The target is the BRO-N domain-containing protein from Faecalibacterium prausnitzii.

Target sequence: MNDLTIFENPDFGRMRSLKIQGEPWFVGKDVAAALGYIKPTDALRKHVDDEDKTISKIGTPYGEQSTIIINESGLYSLMLKSKLTGAKKFKRWITSEVLPSIRKAGAYAMPKATPADDATFERLWVELERKQKFNGYVGQFCNFFGWSRRYYLSGMYNLMKRAGCNVDALTLRMQAATHDYAMSTEQAVIMDEQAFELFCKIAEYGIQRNHIPKTMEEAFL

Starting minibinder sequence: MSKKERIKKESKAAYKRFFDRLDELEKEHAEEAKRKGMSPEEAQAEFIKILFRELAKFFDELARLV

This is the structural model for those sequences.
């Protein structure tokens, strides 16, 4: 399932894609170029989480070359930060043509839901924005105090439960409602507006009282 | 011990004290809410006030480490 597929669009150029273990992946610099990033490597480093990117060998006219590939979540992360005029047109091309084509080619694998309309895509866009904010808070606290992600999140979920948001019960409800029984507590908190707002309220309260730096540059001043 | 190692160690100690304190306060609040005949909604709203007061103390304690 590692066949390279090339999508071309007059507005966005060509974008190389591949499927790894049933999941769509994209050549990161192709996505960054399509979105108008002047320095694609910098954009990938700044805007795509480590878990959403990896290095893969891709065939070129000059042989195999290592390049950064990004998964579907990483692609959406670049779109969120993009200043491209017509980013909505790019989103529609991806969701209506590119992703369905990749999923149709692997139709006998376990297919994933594809955004079918603008409303579904806007919901996923909101969830992506929340994921980035969530990870920002986690990174700020964990880097500042030297805590593990698990240690920080365990405390946050404990606090949320005491405040009336039982994240375990929420997760079970959301797994049942979406038929995604592998959904994590983290994803459930991101998807549920009330839970996400409570998480952010607690995190912001701590950032303000501790003067936790928002960037690595501030942390070193 | 480096400053980073000290902050990590002391913040974890403060974290444990904070959650231990919350356990005690939650038990005390449950008993008081029962004695006063509070509804579950009233009891939760009052406990949220207690929770954020303790959270403020905890974050103030953390701020003193840096």

All structures and effects on binding described here are computed rather than measured, and reflect how a structure prediction model judges the interface.

## Variant 1: Ser11

The first substitution puts glycine in place of Ser11, in the binder's first helix. The serine rests against the target's Trp147 and hydrogen-bonds to it. This variant is predicted to bind worse, so the starting design remains the parent, the best design so far on which each variant is built. Glycine hardly reaches Trp147, and the missing hydrogen bond and packing probably explain the drop.

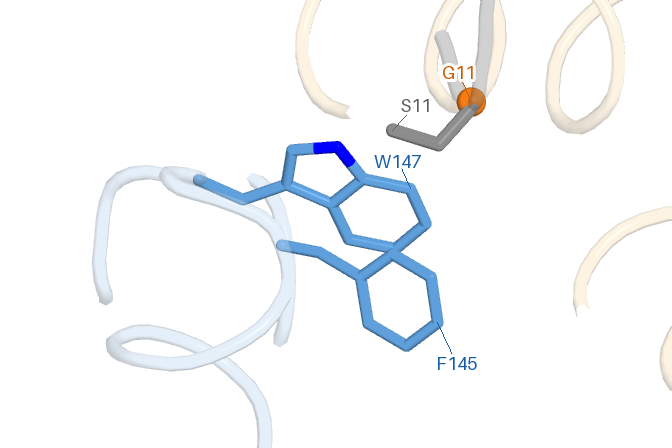
Glycine in place of Ser11, with the old side chain in gray, the new residue in orange and the target's Phe145 and Trp147 in blue. In every panel, a dashed line is a polar contact in that particular model; the text follows the consensus of the predictions, so the two can differ.

## Variant 2: Leu22

Tyrosine goes in place of Leu22, which lies in helix 1 against the target's Arg162. Predicted binding is greatly reduced. The model cannot place this binder reliably, so one can only infer that the rigid ring is too large for the leucine's space.

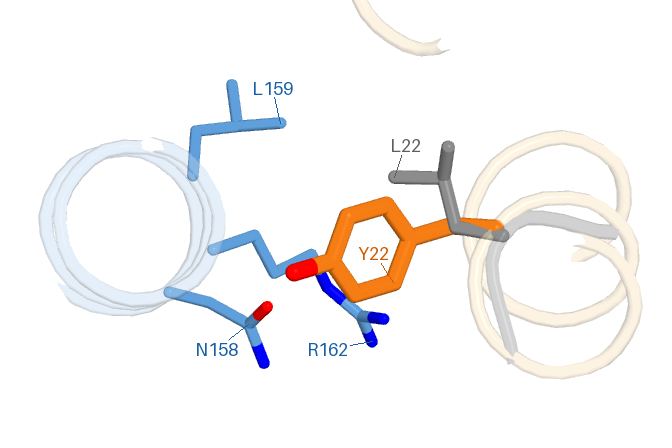
Tyrosine in place of Leu22, overlaid on the parent's pose, with target Asn158, Leu159 and Arg162.

## Variant 3: Lys12

Lys12 of helix 1 leans on the rings of target Trp147 and Tyr151. With phenylalanine in its place, predicted binding is essentially unchanged, and the lysine stays. Phenylalanine meets the same rings, suggesting that lysine's hydrocarbon stem already supplies the useful contact.

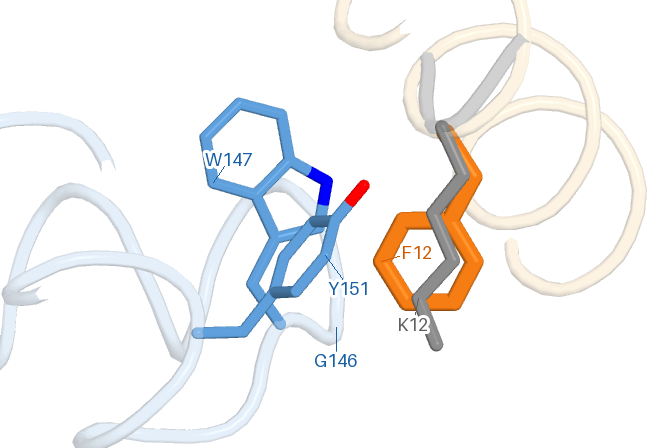
Phenylalanine in place of Lys12, beside target Gly146, Trp147 and Tyr151.

## Variant 4: Leu51

In the binder's second helix, histidine takes the place of Leu51, which touches target Arg162 and Ala163. The variant scores far below the parent. No dependable bound arrangement emerges, perhaps because a polar ring is costly to bury where leucine needs no hydrogen-bond partner.

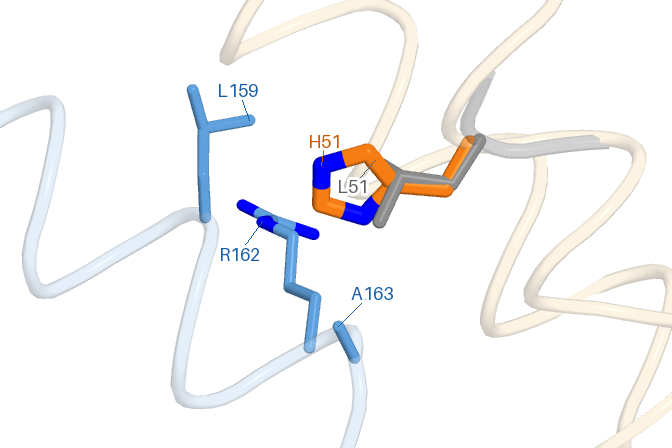
Histidine in place of Leu51, overlaid on the parent's pose, with target Leu159, Arg162 and Ala163.

## Variant 5: Phe19

Tyrosine in place of Phe19 adds a hydroxyl to a helix 1 ring that covers target Gly155, Asn158 and Leu159. By the model, this variant is less likely to bind. Tyrosine keeps those neighbors and hydrogen-bonds to the Gly155 backbone, but binder Tyr15 loses its bond to the backbone of target Tyr151, and binder Ala56 parts from target Arg209. Accommodating the hydroxyl may shift the binder enough to outweigh the new bond.

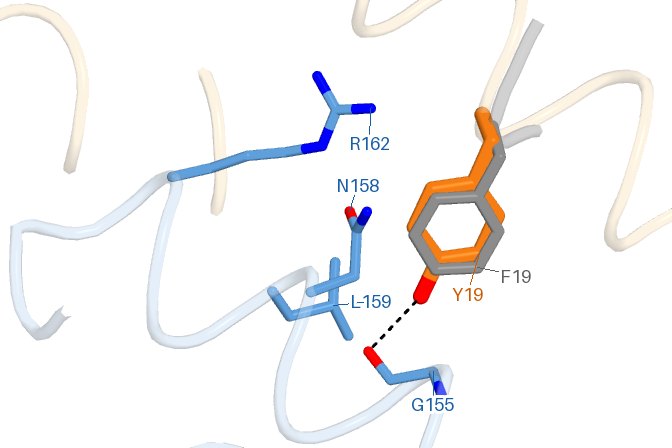
Tyrosine in place of Phe19, among target Gly155, Asn158, Leu159 and Arg162.

## Variant 6: Asp23

Next is tryptophan in place of Asp23, a helix 1 residue that forms a salt bridge with target Arg162. The substitution is predicted to destabilize the complex. The binder's placement becomes uncertain, and loss of the charge pair is a plausible cause.

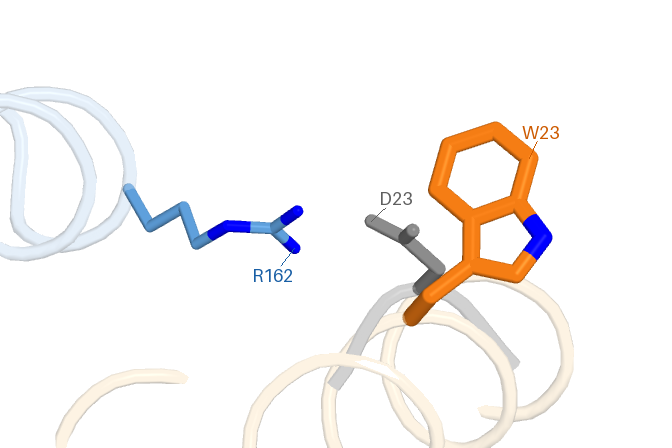
Tryptophan in place of Asp23, near target Arg162.

## Variant 7: Ile48

Asparagine goes in place of Ile48, which sits in helix 2 against target Ala163. The variant is predicted to bind better and becomes the parent. Asparagine still touches Ala163 and also hydrogen-bonds to its backbone, while binder Gln44 gains contact with target Gly164. Backbone groups at the end of a target helix often lack partners, which may be why an amide suits this spot. The gain comes even though binder Tyr15 loses its bonds to the backbone of target Tyr151 and Gly155, and binder Ala56 leaves target Arg209.

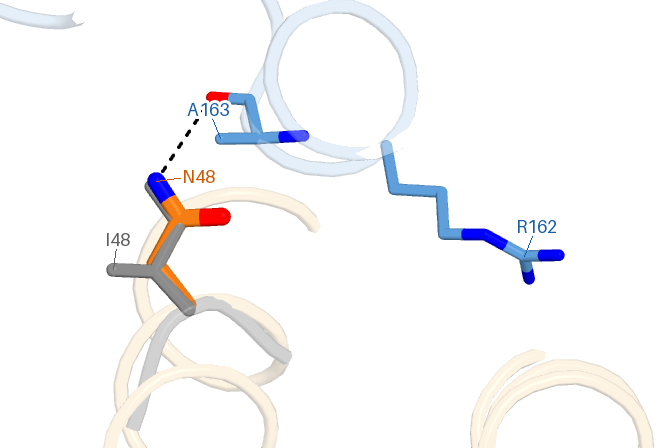
Asparagine in place of Ile48, beside target Arg162 and Ala163.

## Variant 8: Tyr15

In the new parent, Tyr15 of helix 1 lies across target Trp147, Tyr151 and Gly155. With glutamine in its place, predicted binding is improved, and the substitution is carried forward. Glutamine touches only Tyr151 but hydrogen-bonds to it. Relative to the parent, binder Phe52, Leu62 and Ala63 also gain contact with target Tyr205, Trp147 and Asn210, respectively. The slimmer side chain may add a polar link while letting helix 2 settle closer.

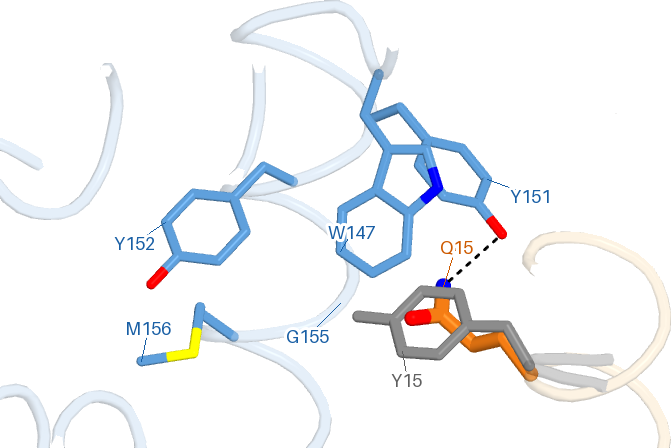
Glutamine in place of Tyr15, with target residues including Trp147, Tyr151 and Gly155.

## Variant 9: Lys8

Arginine takes the place of Lys8, a helix 1 residue touching Gly146 in a target loop. The variant scores about level with the parent and is not kept. Arginine offers the same charge and the same contact, so it apparently adds little.

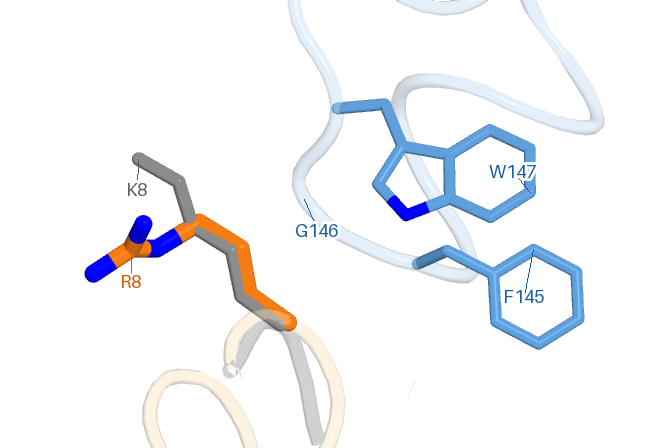
Arginine in place of Lys8, near target Phe145, Gly146 and Trp147.

## Variant 10: Ser11

Now tyrosine goes in place of Ser11, which still touches and hydrogen-bonds to target Trp147. The variant is predicted to bind much worse. The ring contacts target Phe145 and Trp147, but the hydrogen bond disappears and binder Ile7 loses contact with Phe145. Together with the glycine result, this suggests a tight site suited to a small hydrogen-bonding side chain.

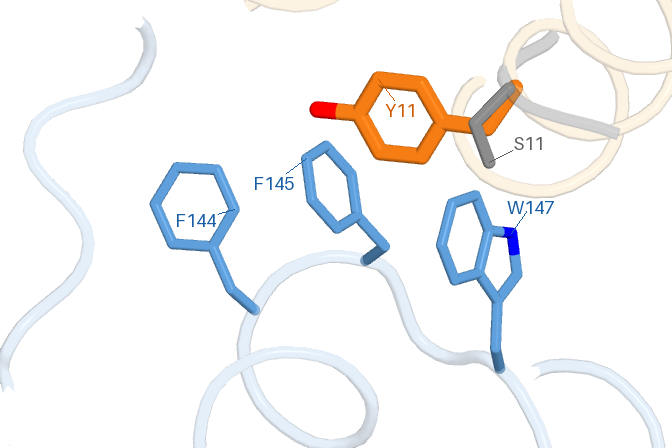
Tyrosine in place of Ser11, beside target Phe144, Phe145 and Trp147.

## Variant 11: Phe19

Binder Phe19 now spans target Gly155, Asn158, Leu159 and Arg162. With valine in its place, the design scores below the parent. Valine merely grazes Arg162 and is probably too short to cover the patch. Since tyrosine also falls behind, an unadorned aromatic ring seems the closest fit.

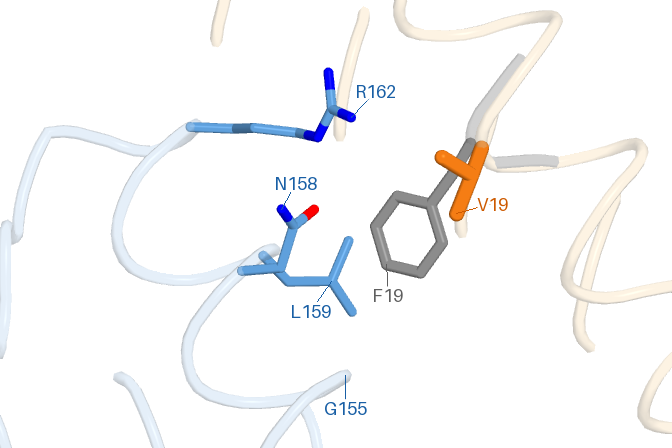
Valine in place of Phe19, with target Gly155, Asn158, Leu159 and Arg162.

## Variant 12: Phe52

Tryptophan goes in place of Phe52, where helix 2 meets target Lys201, Ile202 and Tyr205. The substitution is predicted to stabilize the complex and joins the parent. Tryptophan keeps the same partners, and its broader ring may cover them more fully. Elsewhere, binder Gln15 reaches target Trp147 and binder Leu51 reaches target Leu159, while binder Leu62 loses Trp147.

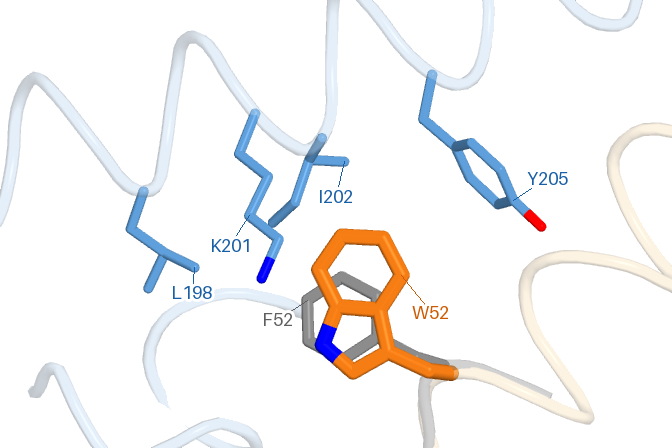
Tryptophan in place of Phe52, among target Leu198, Lys201, Ile202 and Tyr205.

## Variant 13: Phe18

Methionine takes the place of Phe18, a helix 1 neighbor of target Leu159. Predicted binding is about the same, so phenylalanine stays. Methionine also reaches Leu159, although the contacts just gained by binder Gln15 and Leu51 lapse. Hydrophobic bulk may matter more here than aromaticity.

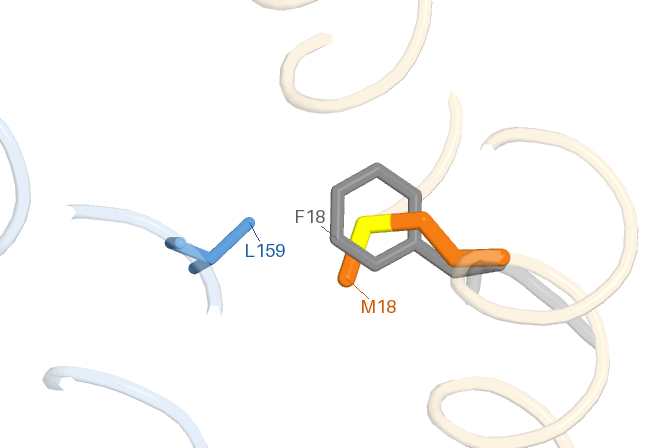
Methionine in place of Phe18, beside target Leu159.

## Variant 14: Phe59

Phe59 of helix 2 nestles among target Phe141, Tyr205, Gly206 and Arg209. With tyrosine in its place, the variant is about as likely to bind, by the model, and the parent stands. Tyrosine gives up Phe141, keeps the others and hydrogen-bonds through its own backbone to target Asn210. The loss and gain may roughly cancel.

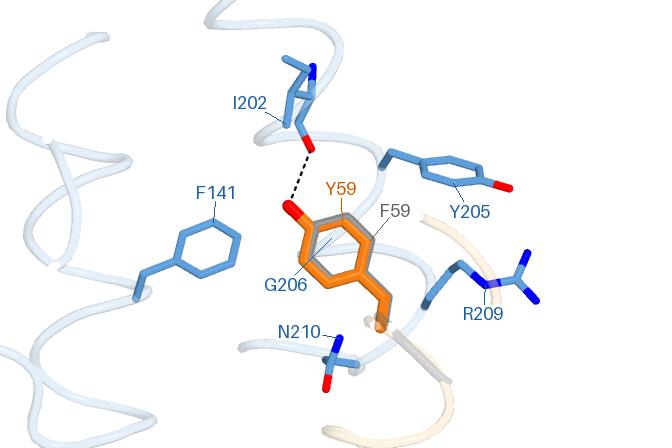
Tyrosine in place of Phe59, with target residues including Phe141, Tyr205, Arg209 and Asn210.

## Variant 15: Leu55

Lysine goes in place of Leu55, which extends from helix 2 to target Leu159 and Tyr205. Predicted binding is sharply reduced. The model finds no convincing way to seat the binder, probably because doing so would bury a charge among hydrophobic side chains.

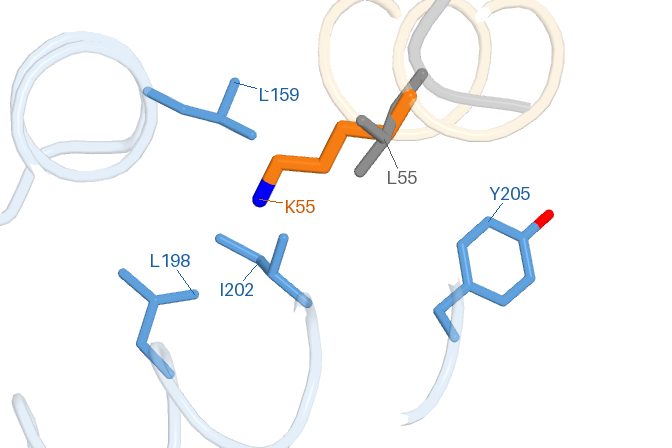
Lysine in place of Leu55, overlaid on the parent's pose, with target Leu159, Leu198, Ile202 and Tyr205.

## Variant 16: Ile7

Phenylalanine takes the place of Ile7, which touches target Phe145 early in helix 1. The variant scores far below the parent. The ring still meets Phe145, and binder Glu26 gains packing against target Arg162. However, binder Gln15, Leu51 and Phe59 lose contact with target Trp147, Arg162 and Phe141, respectively. Such scattered losses suggest that the extra bulk tilts the whole binder.

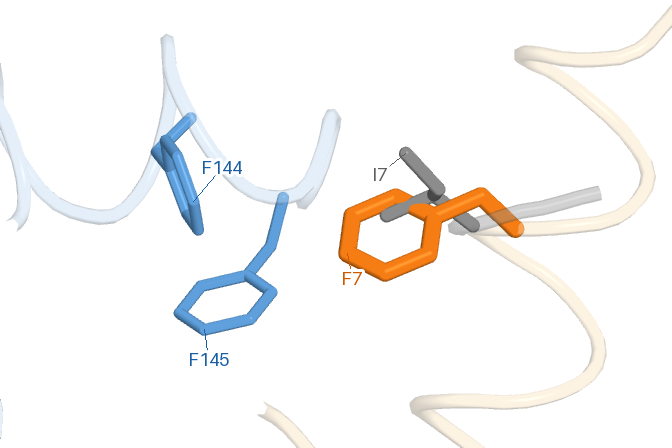
Phenylalanine in place of Ile7, beside target Phe144 and Phe145.

## Variant 17: Glu5

Lysine in place of Glu5 reverses a charge in helix 1, at a position with no consistent target contact. Predicted binding is effectively unchanged, and the substitution is not kept. Lysine finds no lasting partner either, which likely explains the indifference.

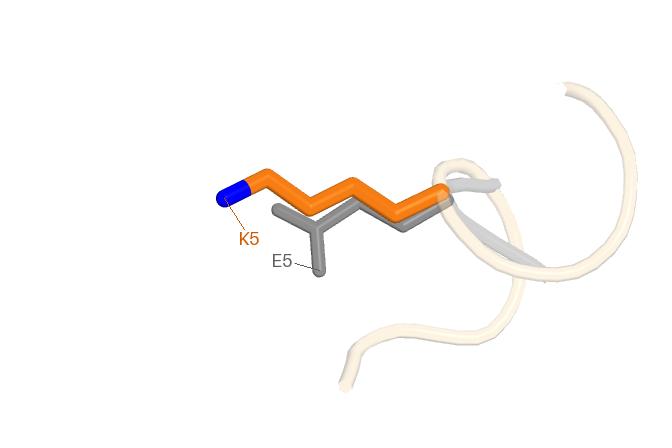
Lysine in place of Glu5, with no target residue near enough to be drawn.

## What the target wants

The best design overall is variant 12, which carries glutamine in place of Tyr15, asparagine in place of Ile48 and tryptophan in place of Phe52. It is predicted to bind far better than the starting design, and the model is confident in its interface.

Final sequence: MSKKERIKKESKAAQKRFFDRLDELEKEHAEEAKRKGMSPEEAQAEFNKILWRELAKFFDELARLV

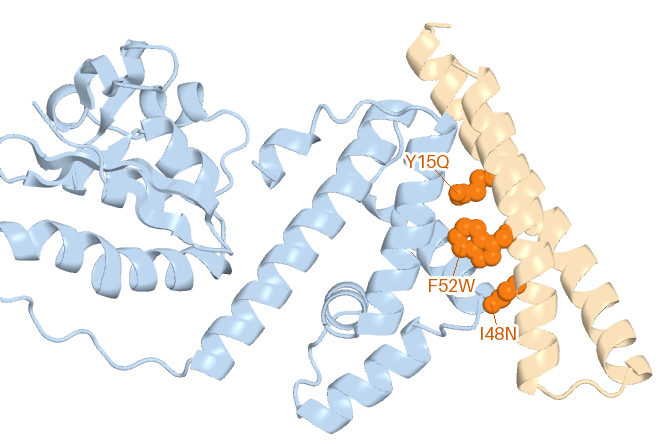
The final complex, with the target in pale blue, the binder in pale orange and the side chains that differ from the start as orange spheres.

The predictions favor a hydrophobic center drawn from both binder helices. Phe18, Phe19, Leu51 and Leu55 gather around target Leu159, while the large rings of binder Trp52 and Phe59 lie along the target helix bearing Tyr205. Beside this center, target Arg162 is met by binder Leu22 and Phe47 and by salt bridges from Asp23 and Glu26, so it appears to want both nonpolar cover and negative charge.

The model also prefers modestly sized polar side chains where they can hydrogen-bond: binder Ser11 to target Trp147, binder Gln15 to target Tyr151, and binder Asn48 to the backbone of target Ala163. Binder positions 5, 8, 12, 18 and 59 each tolerate the one alternative tried, without clear gain.

The predictions argue against polar or charged replacements for binder Leu51 and Leu55, bulky rings at positions 7, 11, 22 and 23, removing the Ser11 side chain, and either shrinking Phe19 or adding a hydroxyl to it. Added bulk helps only at position 52, where the target seems to have room for it.